# Mutating a minibinder against a phage terminase small subunit

The target is a P27 family phage terminase small subunit from Eubacteriales, possibly a single domain of it.

Target sequence: MNYTKMKKYKELKKSLLQQLEESKNNTTYFIDLVEAYMQLWIICQKLNDDINERGVQIMYQNGQNQWGYKKNDSVNELAKTNAQMLKILTQLNIKANILEKVEEEDDEL

Starting binder: SEEEEEKRLDRFLERFEAILDEFERKSSHSHSHSHSHSHPSSRDSFKIAIDYFEILNRLFQKVLKRGGDPSIILRIAKLLQEFLDRFF

The predicted pose of the binder on its target:
């Protein structure tokens, strides 16, 4: 992405690695999880940039005087990427306990 | 009934927008008059933001599966983006 986002990348990665060290979980397995998270984080930024540029529906001409919309594939990929990032954060045990109650109520949405 | 579900989603999303606005207000106003050298309340806010991010992303996936309204989809995507940029 742009170099201004590289500073945020370095600060976030450093914070996650520091949290591993404080928890005494700075083993190769968990460090590799942080690396995977940071790669997904980059992908997420690219998907967000595409959605900001093209929106959630892409307008196209499907005839001389006809216009249509198709779904921006980045929207589905964003949801999947966010879910993978959250799985890693759960494995790193970086969560509050608020989800304990919400998970039981989540099925209704 | 689809209109009722859409209004319920709209109210639900307003809650997340209010949560984000509250987080932004706390960040903009340096409330640190204390000599705290670490950020224990900042770490707690980070963990709470992760939980809200997960709830919102689960809603996003459900709306996408059922082919939700494009304006609702964009609103959720923008909110997820703001959480990511702010906290993650």
């Amino acid at each position: 992405m742009n170099y201004t986002k590289m500073k945020k990348y370095k600060e976030l990665k450093k914070s996650l690695l520091q949290q591993l060290e404080e928890s005494k979980n700075n083993t190769t397995y968990f460090i590799d999880l942080v690396e995977a998270y940071m790669q997904l984080w980059i992908i997420c930024q690219k998907l967000n940039d595409d959605i900001n540029e093209r929106g959630v529906q892409i307008m196209y001409q499907n005839g001389q005087n006809q216009w249509g919309y198709k779904k921006n594939d980045s929207v589905n990929e964003l949801a999947k990427t966010n879910a993978q990032m959250l799985k890693i954060l759960t494995q790193l045990n970086i969560k509050a306990n608020i989800l304990e109650k919400v998970e039981e109520e989540d099925d209704e949405l | 009934s689809e209109e009722e579900e859409e209004k319920r989603l709209d109210r639900f999303l307003e809650r997340f927008e209010a949560i984000l606005d509250e987080f932004e207000r706390k960040s903009s106003h340096s409330h640190s008059h204390s000599h705290s050298h670490s950020h224990p309340s900042s770490r707690d806010s980070f963990k709470i933001a992760i939980d809200y991010f997960e709830i919102l992303n689960r809603l996003f996936q459900k709306v996408l599966k059922r082919g939700g309204d494009p304006s609702i989809i964009l609103r959720i995507a923008k909110l997820l983006q703001e959480f990511l940029d702010r906290f993650f």

All structures and binding changes here are computational predictions, not measurements.

## Binder helices 2 and 3

Trial 1 makes D51T/F60R/D85R in the starting binder, the first reference. Binder D51 has no steady contact, F60 rests on target V75, L78 and A79, and D85 has a backbone hydrogen bond with target K8. The set appears highly detrimental to predicted binding and is dropped. No reliable complex emerges, perhaps because one arginine meets a nonpolar patch and the other faces a lysine.

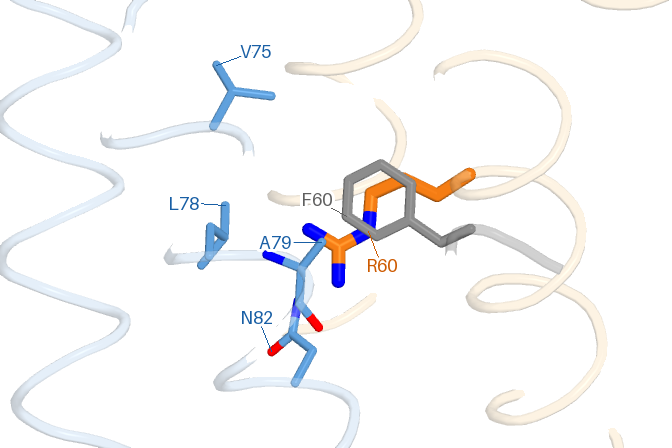
F60R beside target V75, L78, A79 and N82, with the old side chain gray, the new one orange and target residues blue. In every panel, a dashed line is a polar contact in that particular model; the discussion ignores those that don't recur across predictions.

Trial 2 is D51Y/N57F/L84K. Binder D51 is free of the target, N57 hydrogen-bonds to target N82 and the A79 backbone, and L84 touches target C44. Predicted affinity stays about level, so the reference stands. The binder shifts: F57 lies against target A79, N82 and A83, K84 hydrogen-bonds to N82, and Y51 stays free. New packing may offset the loss of hydrogen bonds, including those from binder K78 and Q81 to target N52.

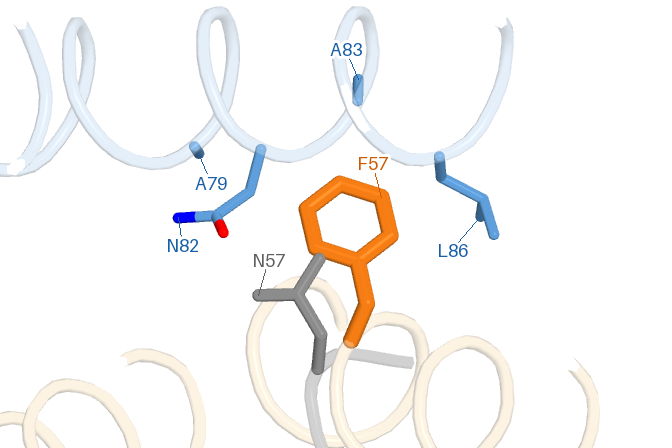
N57F with target A79, N82, A83 and L86.

Trial 3, D51M/E54F, changes the free D51 and binder E54, which leans on target L86. The binder is predicted to hold the target far less firmly, and the pair is discarded. With no dependable pose the cause is unclear, although phenylalanine might have seemed a natural partner for leucine.

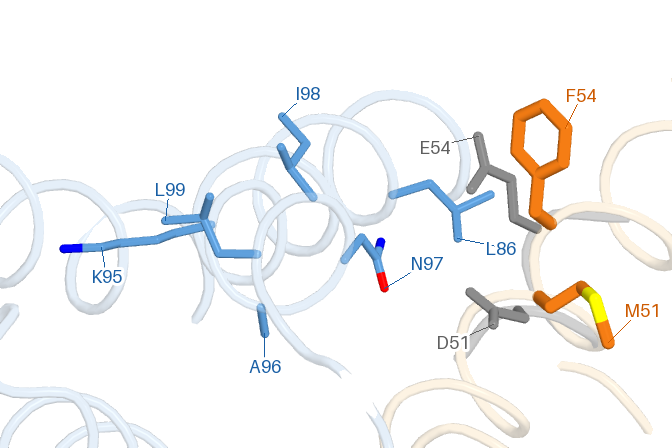
E54F and D51M near target L86 and K95 through L99.

Trial 4 is Q81L/D85I. Binder Q81 packs against target N48 and hydrogen-bonds to N52, while D85 has its backbone bond with target K8. Computed affinity is badly compromised, and neither mutation is kept. The binder finds no settled placement, plausibly because two nonpolar side chains now face polar partners.

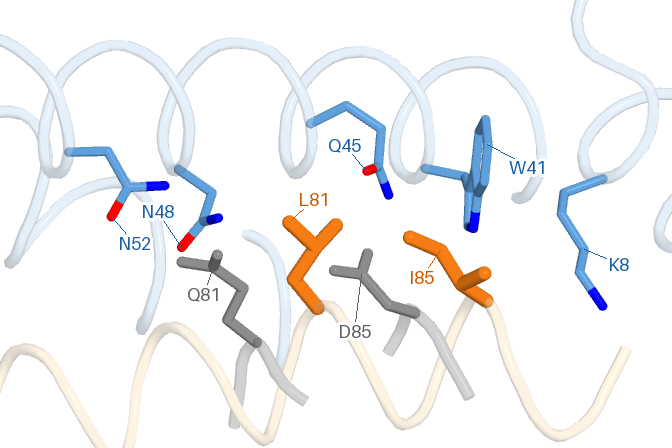
Q81L and D85I with target K8, W41, Q45, N48 and N52.

Trial 5 is L64E/K78S/Q81E. Binder L64 touches target V75, and K78 and Q81 both hydrogen-bond to target N52. The trio appears very harmful to modelled binding and is rejected. The docking is uncertain; a charge beside valine and a serine too short to reach N52 could both contribute.

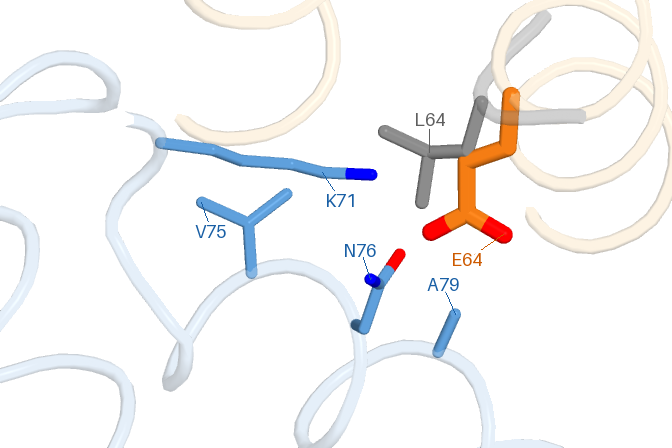
L64E, laid onto the earlier pose, near target K71, V75, N76 and A79.

## Helix 1 and the flanks of the interface

Trial 6 is F12K/Q61V. Binder F12 has no steady target contact, and Q61 only grazes target A79 and A83. Predicted affinity rises, and this variant becomes the reference. K12 also lacks a steady partner, V61 brushes A79, and binder F46 gains packing on target L16. Lysine may suit the target's acidic tail, but the contacts do not clearly explain the gain or assign it to either mutation.

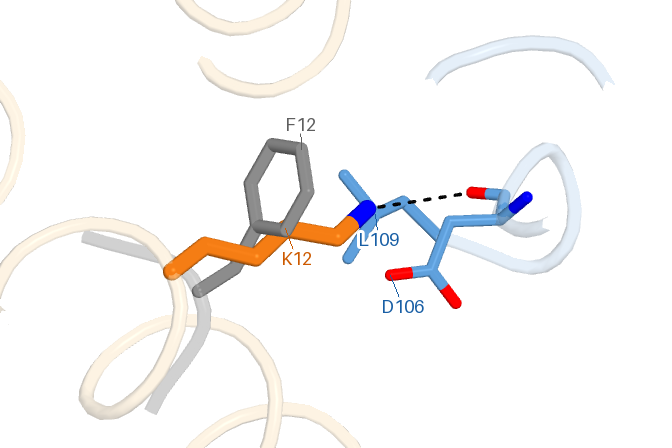
F12K near target D106 and L109.

Trial 7 is K47W/I73Y/Q81T. Binder K47 lies on target I94, I73 on target V56, and Q81 spans target N48 and N52. The modelled hold is much weaker, and the reference is unchanged. No credible complex forms; the two aromatics may crowd their sites, and threonine lacks glutamine's reach.

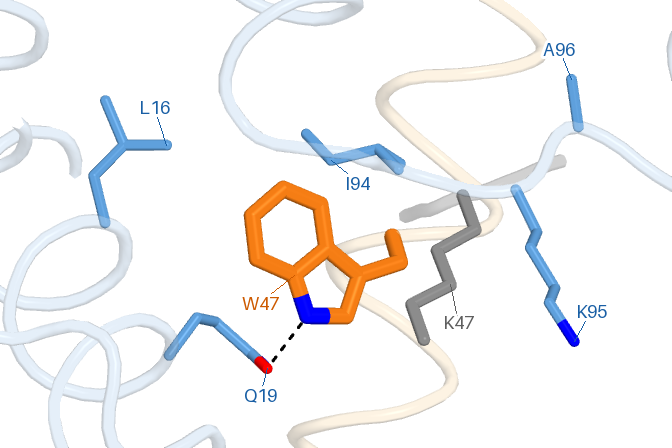
K47W among target L16, Q19, I94, K95 and A96.

Trial 8 is D51V/I73M/A77L. In the reference, binder D51 now touches target I98, I73 packs against target V56, and A77 skims target L78. Predicted affinity suffers heavily, so the set is dropped. V51 meets target L99 and L77 meets target I51, but M73 leaves V56, and the binder's F60 and K78 lose target L78 and N52 respectively. The larger residue at 77 may displace helix 3.

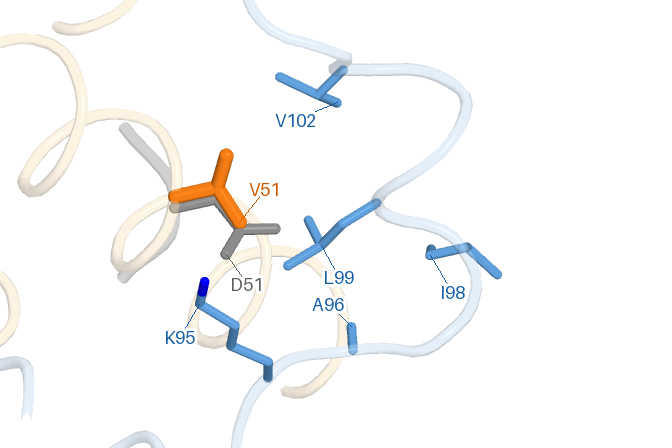
D51V with target K95, A96, I98, L99 and V102.

Trial 9 is R8V/F53H. Binder R8 forms a salt bridge with target D106, and F53 packs against target N82 and L86. The pair appears strongly unfavorable in the prediction and is not retained. V8 has no steady partner, H53 hardly reaches N82 or L86, and both hydrogen bonds to target N52 disappear. Losing a charge pair and a nonpolar contact together probably loosens the interface.

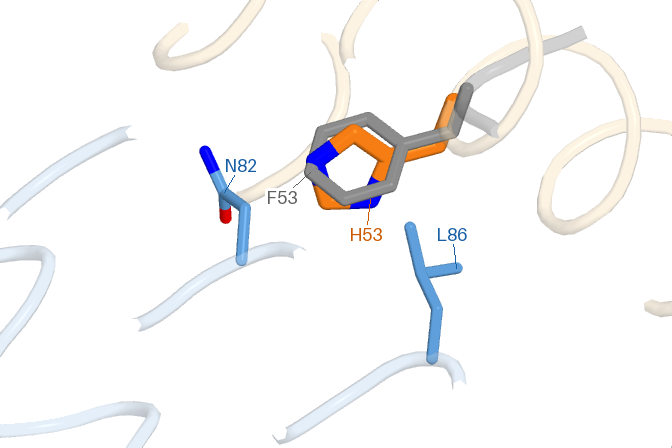
F53H with target N82 and L86.

Trial 10 is R43N/I48M. Binder R43 pairs with target E22, and I48 touches target I98. Computed affinity is essentially level, leaving the reference in place. N43 only brushes target Q19, while M48 keeps the I98 contact. The E22 salt bridge seems dispensable here, perhaps because it is exposed to water.

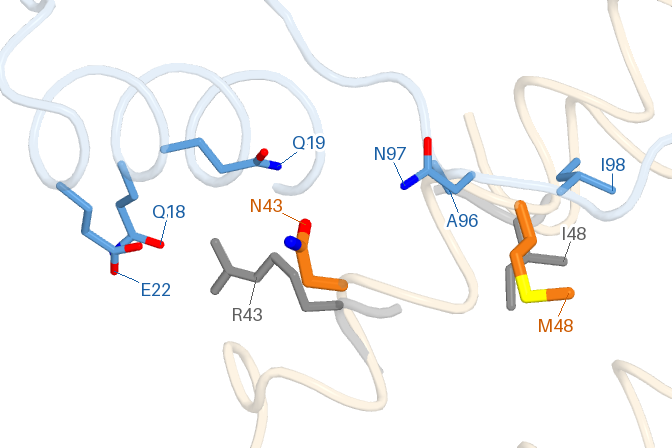
R43N and I48M near target Q18, Q19, E22, A96, N97 and I98.

Trial 11 is E5D/R15Q/F88Y. Binder E5 has no steady contact, R15 grazes target D106, and F88 has a backbone hydrogen bond with target W41. The binder is predicted to grip far less firmly, and the set is discarded. D5 brushes target L109, Q15 is free, and Y88 lies on target K8 and E11. Both N52 hydrogen bonds vanish, suggesting that the altered terminus disturbs helix 3.

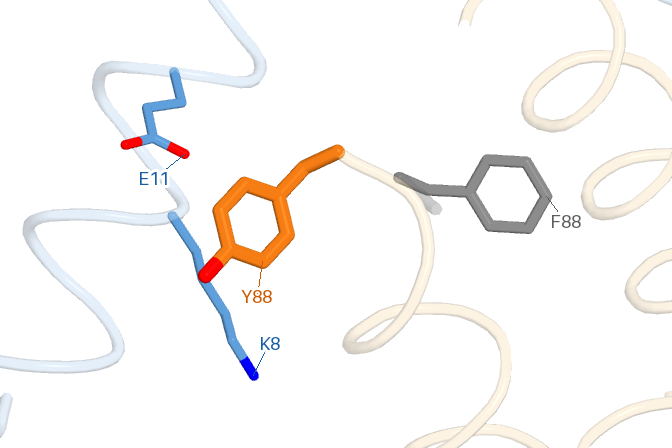
F88Y with target K8 and E11, the old binder laid onto the new pose.

## Packing along the target's helices

Trial 12 is R43L/I55Y/L84I. Binder R43 pairs with target E22, I55 touches target V102, and L84 touches target C44. Expected affinity is severely reduced, and the reference stays. L43 meets target Q19, Y55 meets L99 and E103, and I84 meets W41 and C44. However, binder F46 loses target L16 and K78 loses N52. Since trial 10 tolerates losing the salt bridge, altered packing is the likelier cause.

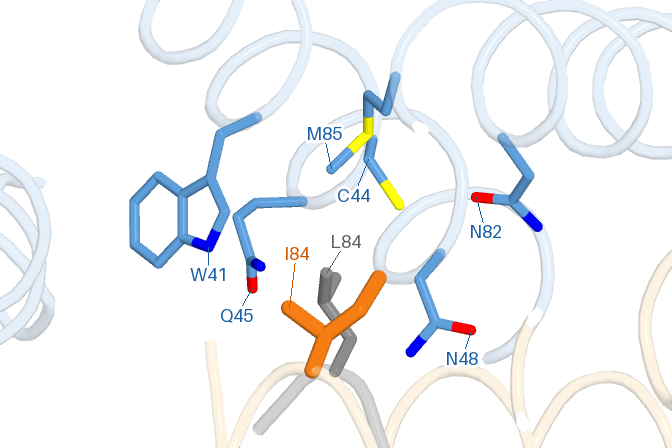
L84I among target W41, C44, Q45, N48, N82 and M85.

Trial 13 is N57W/V61W/K78Y. Binder N57 hydrogen-bonds to target A79 and N82, V61 skims A79, and K78 bonds to target N52. The set appears deeply damaging to predicted binding and is rejected. No trustworthy pose results. Phenylalanine is accommodated at 57 in trial 2, but two tryptophans a helical turn apart may be too bulky.

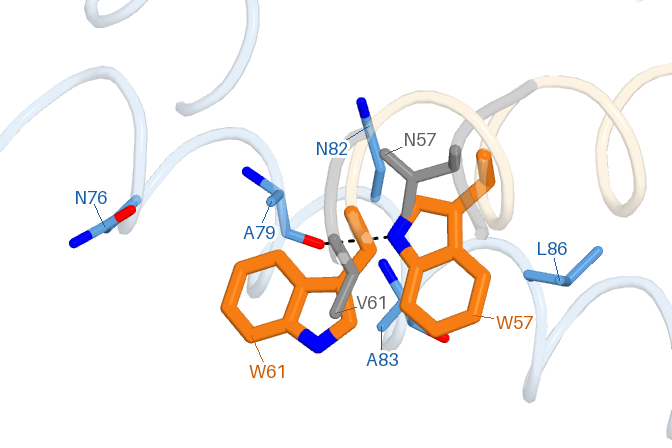
N57W and V61W facing target N76, A79, N82, A83 and L86.

Trial 14 is I48K/D51V/F60L. Binder I48 and D51 touch target I98, and F60 covers target V75, L78 and A79. Modelled affinity holds roughly steady, so the reference is unchanged. V51 packs against target L99 and V102, but K48 sits near the like charge of target K101, and L60 retains only A79. The gain and losses may cancel.

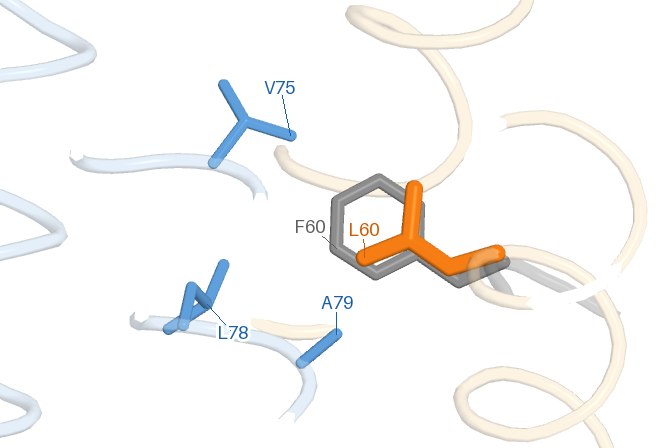
F60L with target V75, L78 and A79.

Trial 15 is Q81V/L84M. Binder Q81 contacts target N48 and N52, and L84 rests on target C44. The predicted hold is far weaker, and the pair is dropped. The complex is again unresolved. All four replacements of Q81 share this result, which implicates the glutamine, although none is made alone.

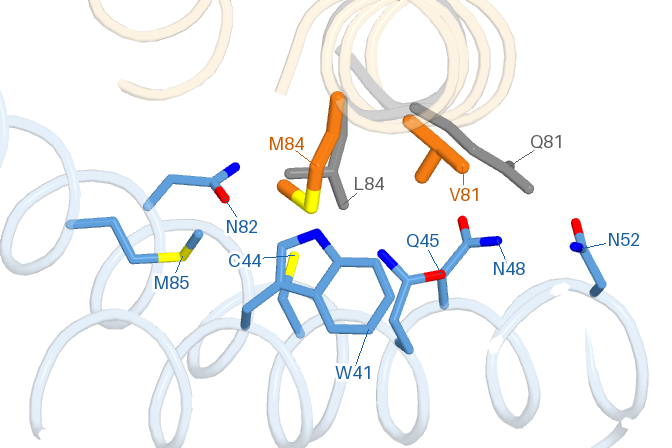
L84M and Q81V with target W41, C44, Q45, N48, N52, N82 and M85.

## Around the target's C-terminal region

Trial 16 is H39K/K47R/D51V. Binder H39 has no steady contact, K47 lies on target I94, and D51 on target I98. Predicted affinity is improved, and the variant becomes the reference. K39 stays free, R47 extends along target I94, K95 and A96, and V51 packs against K95, L99 and V102. Binder R11 also gains a salt bridge with target E108. Broader packing probably helps, but D51V also occurs in trials 8 and 14 without a net gain and cannot take sole credit.

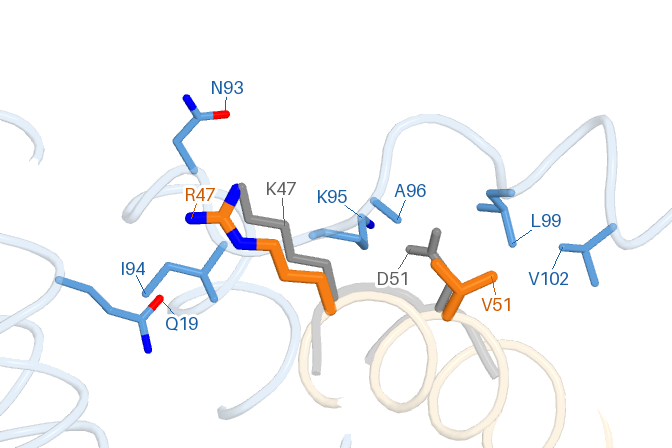
K47R and D51V with target Q19, N93 through A96, L99 and V102.

Trial 17 is F16L/I48Q. Binder F16 packs against target L109, and I48 grazes target A96 and I98. The pair appears detrimental to computed binding and is not kept. Neither new residue has a steady contact, and binder R11 and R15 lose target E108 and L109 respectively. The phenyl ring may help hold the target's tail against helix 1.

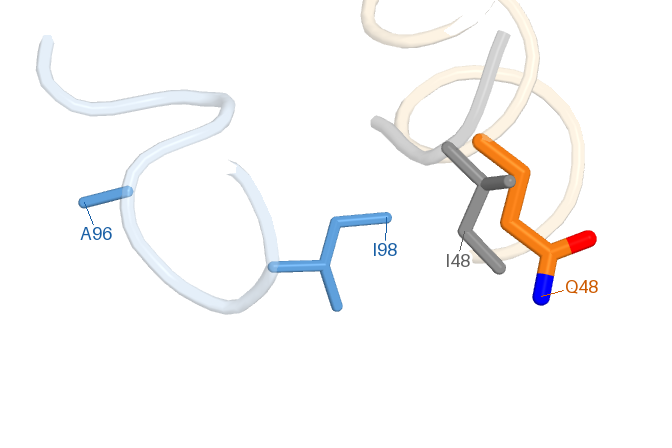
I48Q near target A96 and I98.

Trial 18 is K12R/F60Y. Binder K12 lies against target E108, and F60 covers target V75, L78 and A79. Predicted affinity falls, so the reference stands. Y60 keeps that packing and adds a hydrogen bond to the V75 backbone, while R12 pairs with target E104. Yet binder R11 and R15 lose their salt bridges to target E108 and D106, suggesting that a rearranged tail costs more than the new bonds provide.

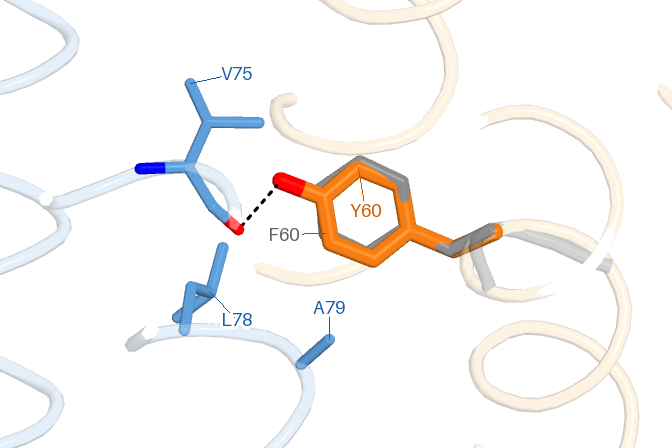
F60Y with target V75, L78 and A79.

Trial 19 is F46H/N57D. Binder F46 nestles among target L12, L16 and I94, and N57 hydrogen-bonds to target N82 and the A79 backbone. The binder is predicted to hold much less firmly, and the pair is discarded. No convincing pose remains. Histidine is probably too polar for that cluster, and aspartate cannot donate a hydrogen bond to a backbone carbonyl.

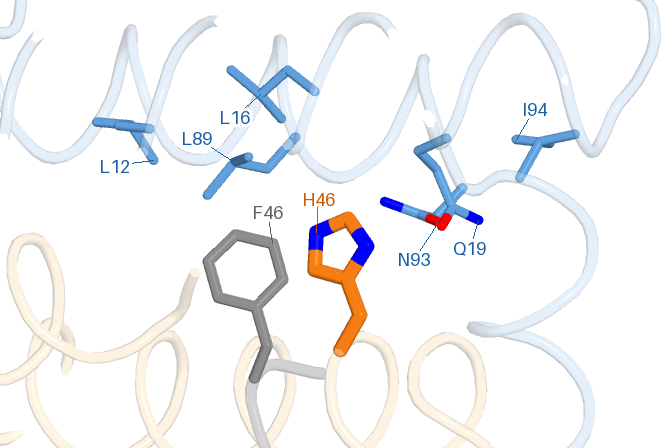
F46H among target L12, L16, Q19, L89, N93 and I94.

## What the target wants from a binder

The best design is the trial 16 variant, carrying F12K/H39K/K47R/D51V/Q61V. It has a confidently modelled interface and is predicted to bind far better than the start.

Final binder: SEEEEEKRLDRKLERFEAILDEFERKSSHSHSHSHSHSKPSSRDSFRIAIVYFEILNRLFVKVLKRGGDPSIILRIAKLLQEFLDRFF

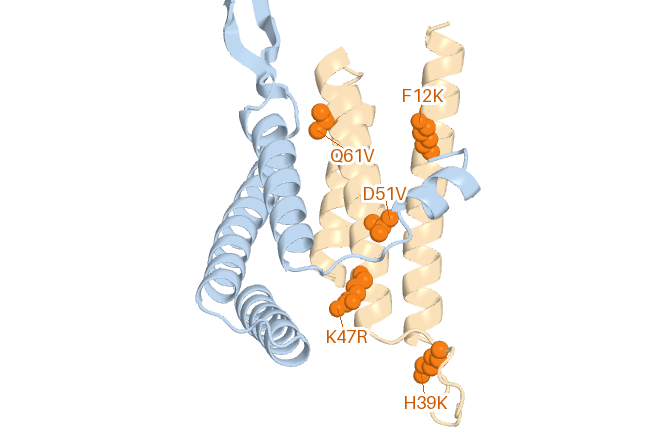
The final complex, target pale blue and binder pale orange, with side chains that differ from the start as orange spheres.

Because every trial combines mutations, preferences at single positions are inferences. The predictions favor a largely nonpolar face on binder helix 2: F46 against target L12, L16 and I94, I50 against L89, F53 against L86, and F60 against V75, L78 and A79. Within that face, binder N57 supplies hydrogen bonds to target A79 and N82, although a variant with phenylalanine there is tolerated.

On helix 3, they favor glutamine at binder 81 and lysine at 78, facing target N52, with I73 and L74 against target V56. Loss of the N52 bonds usually accompanies a large predicted drop, the shifted pose of trial 2 being the exception.

Toward the target's C-terminus, they favor binder R47 along target residues 94 to 96 and compact nonpolar V51 and I55 against target L99. Basic binder residues R11, K12, R15 and R58 complement target E108, D106 and E103, while binder F16 rests on target L109.

The predictions discourage replacing binder Q81, putting histidine or a charge in place of the contacting phenylalanines, crowding helix 2 with tryptophans, and adding a contact at the expense of several existing ones.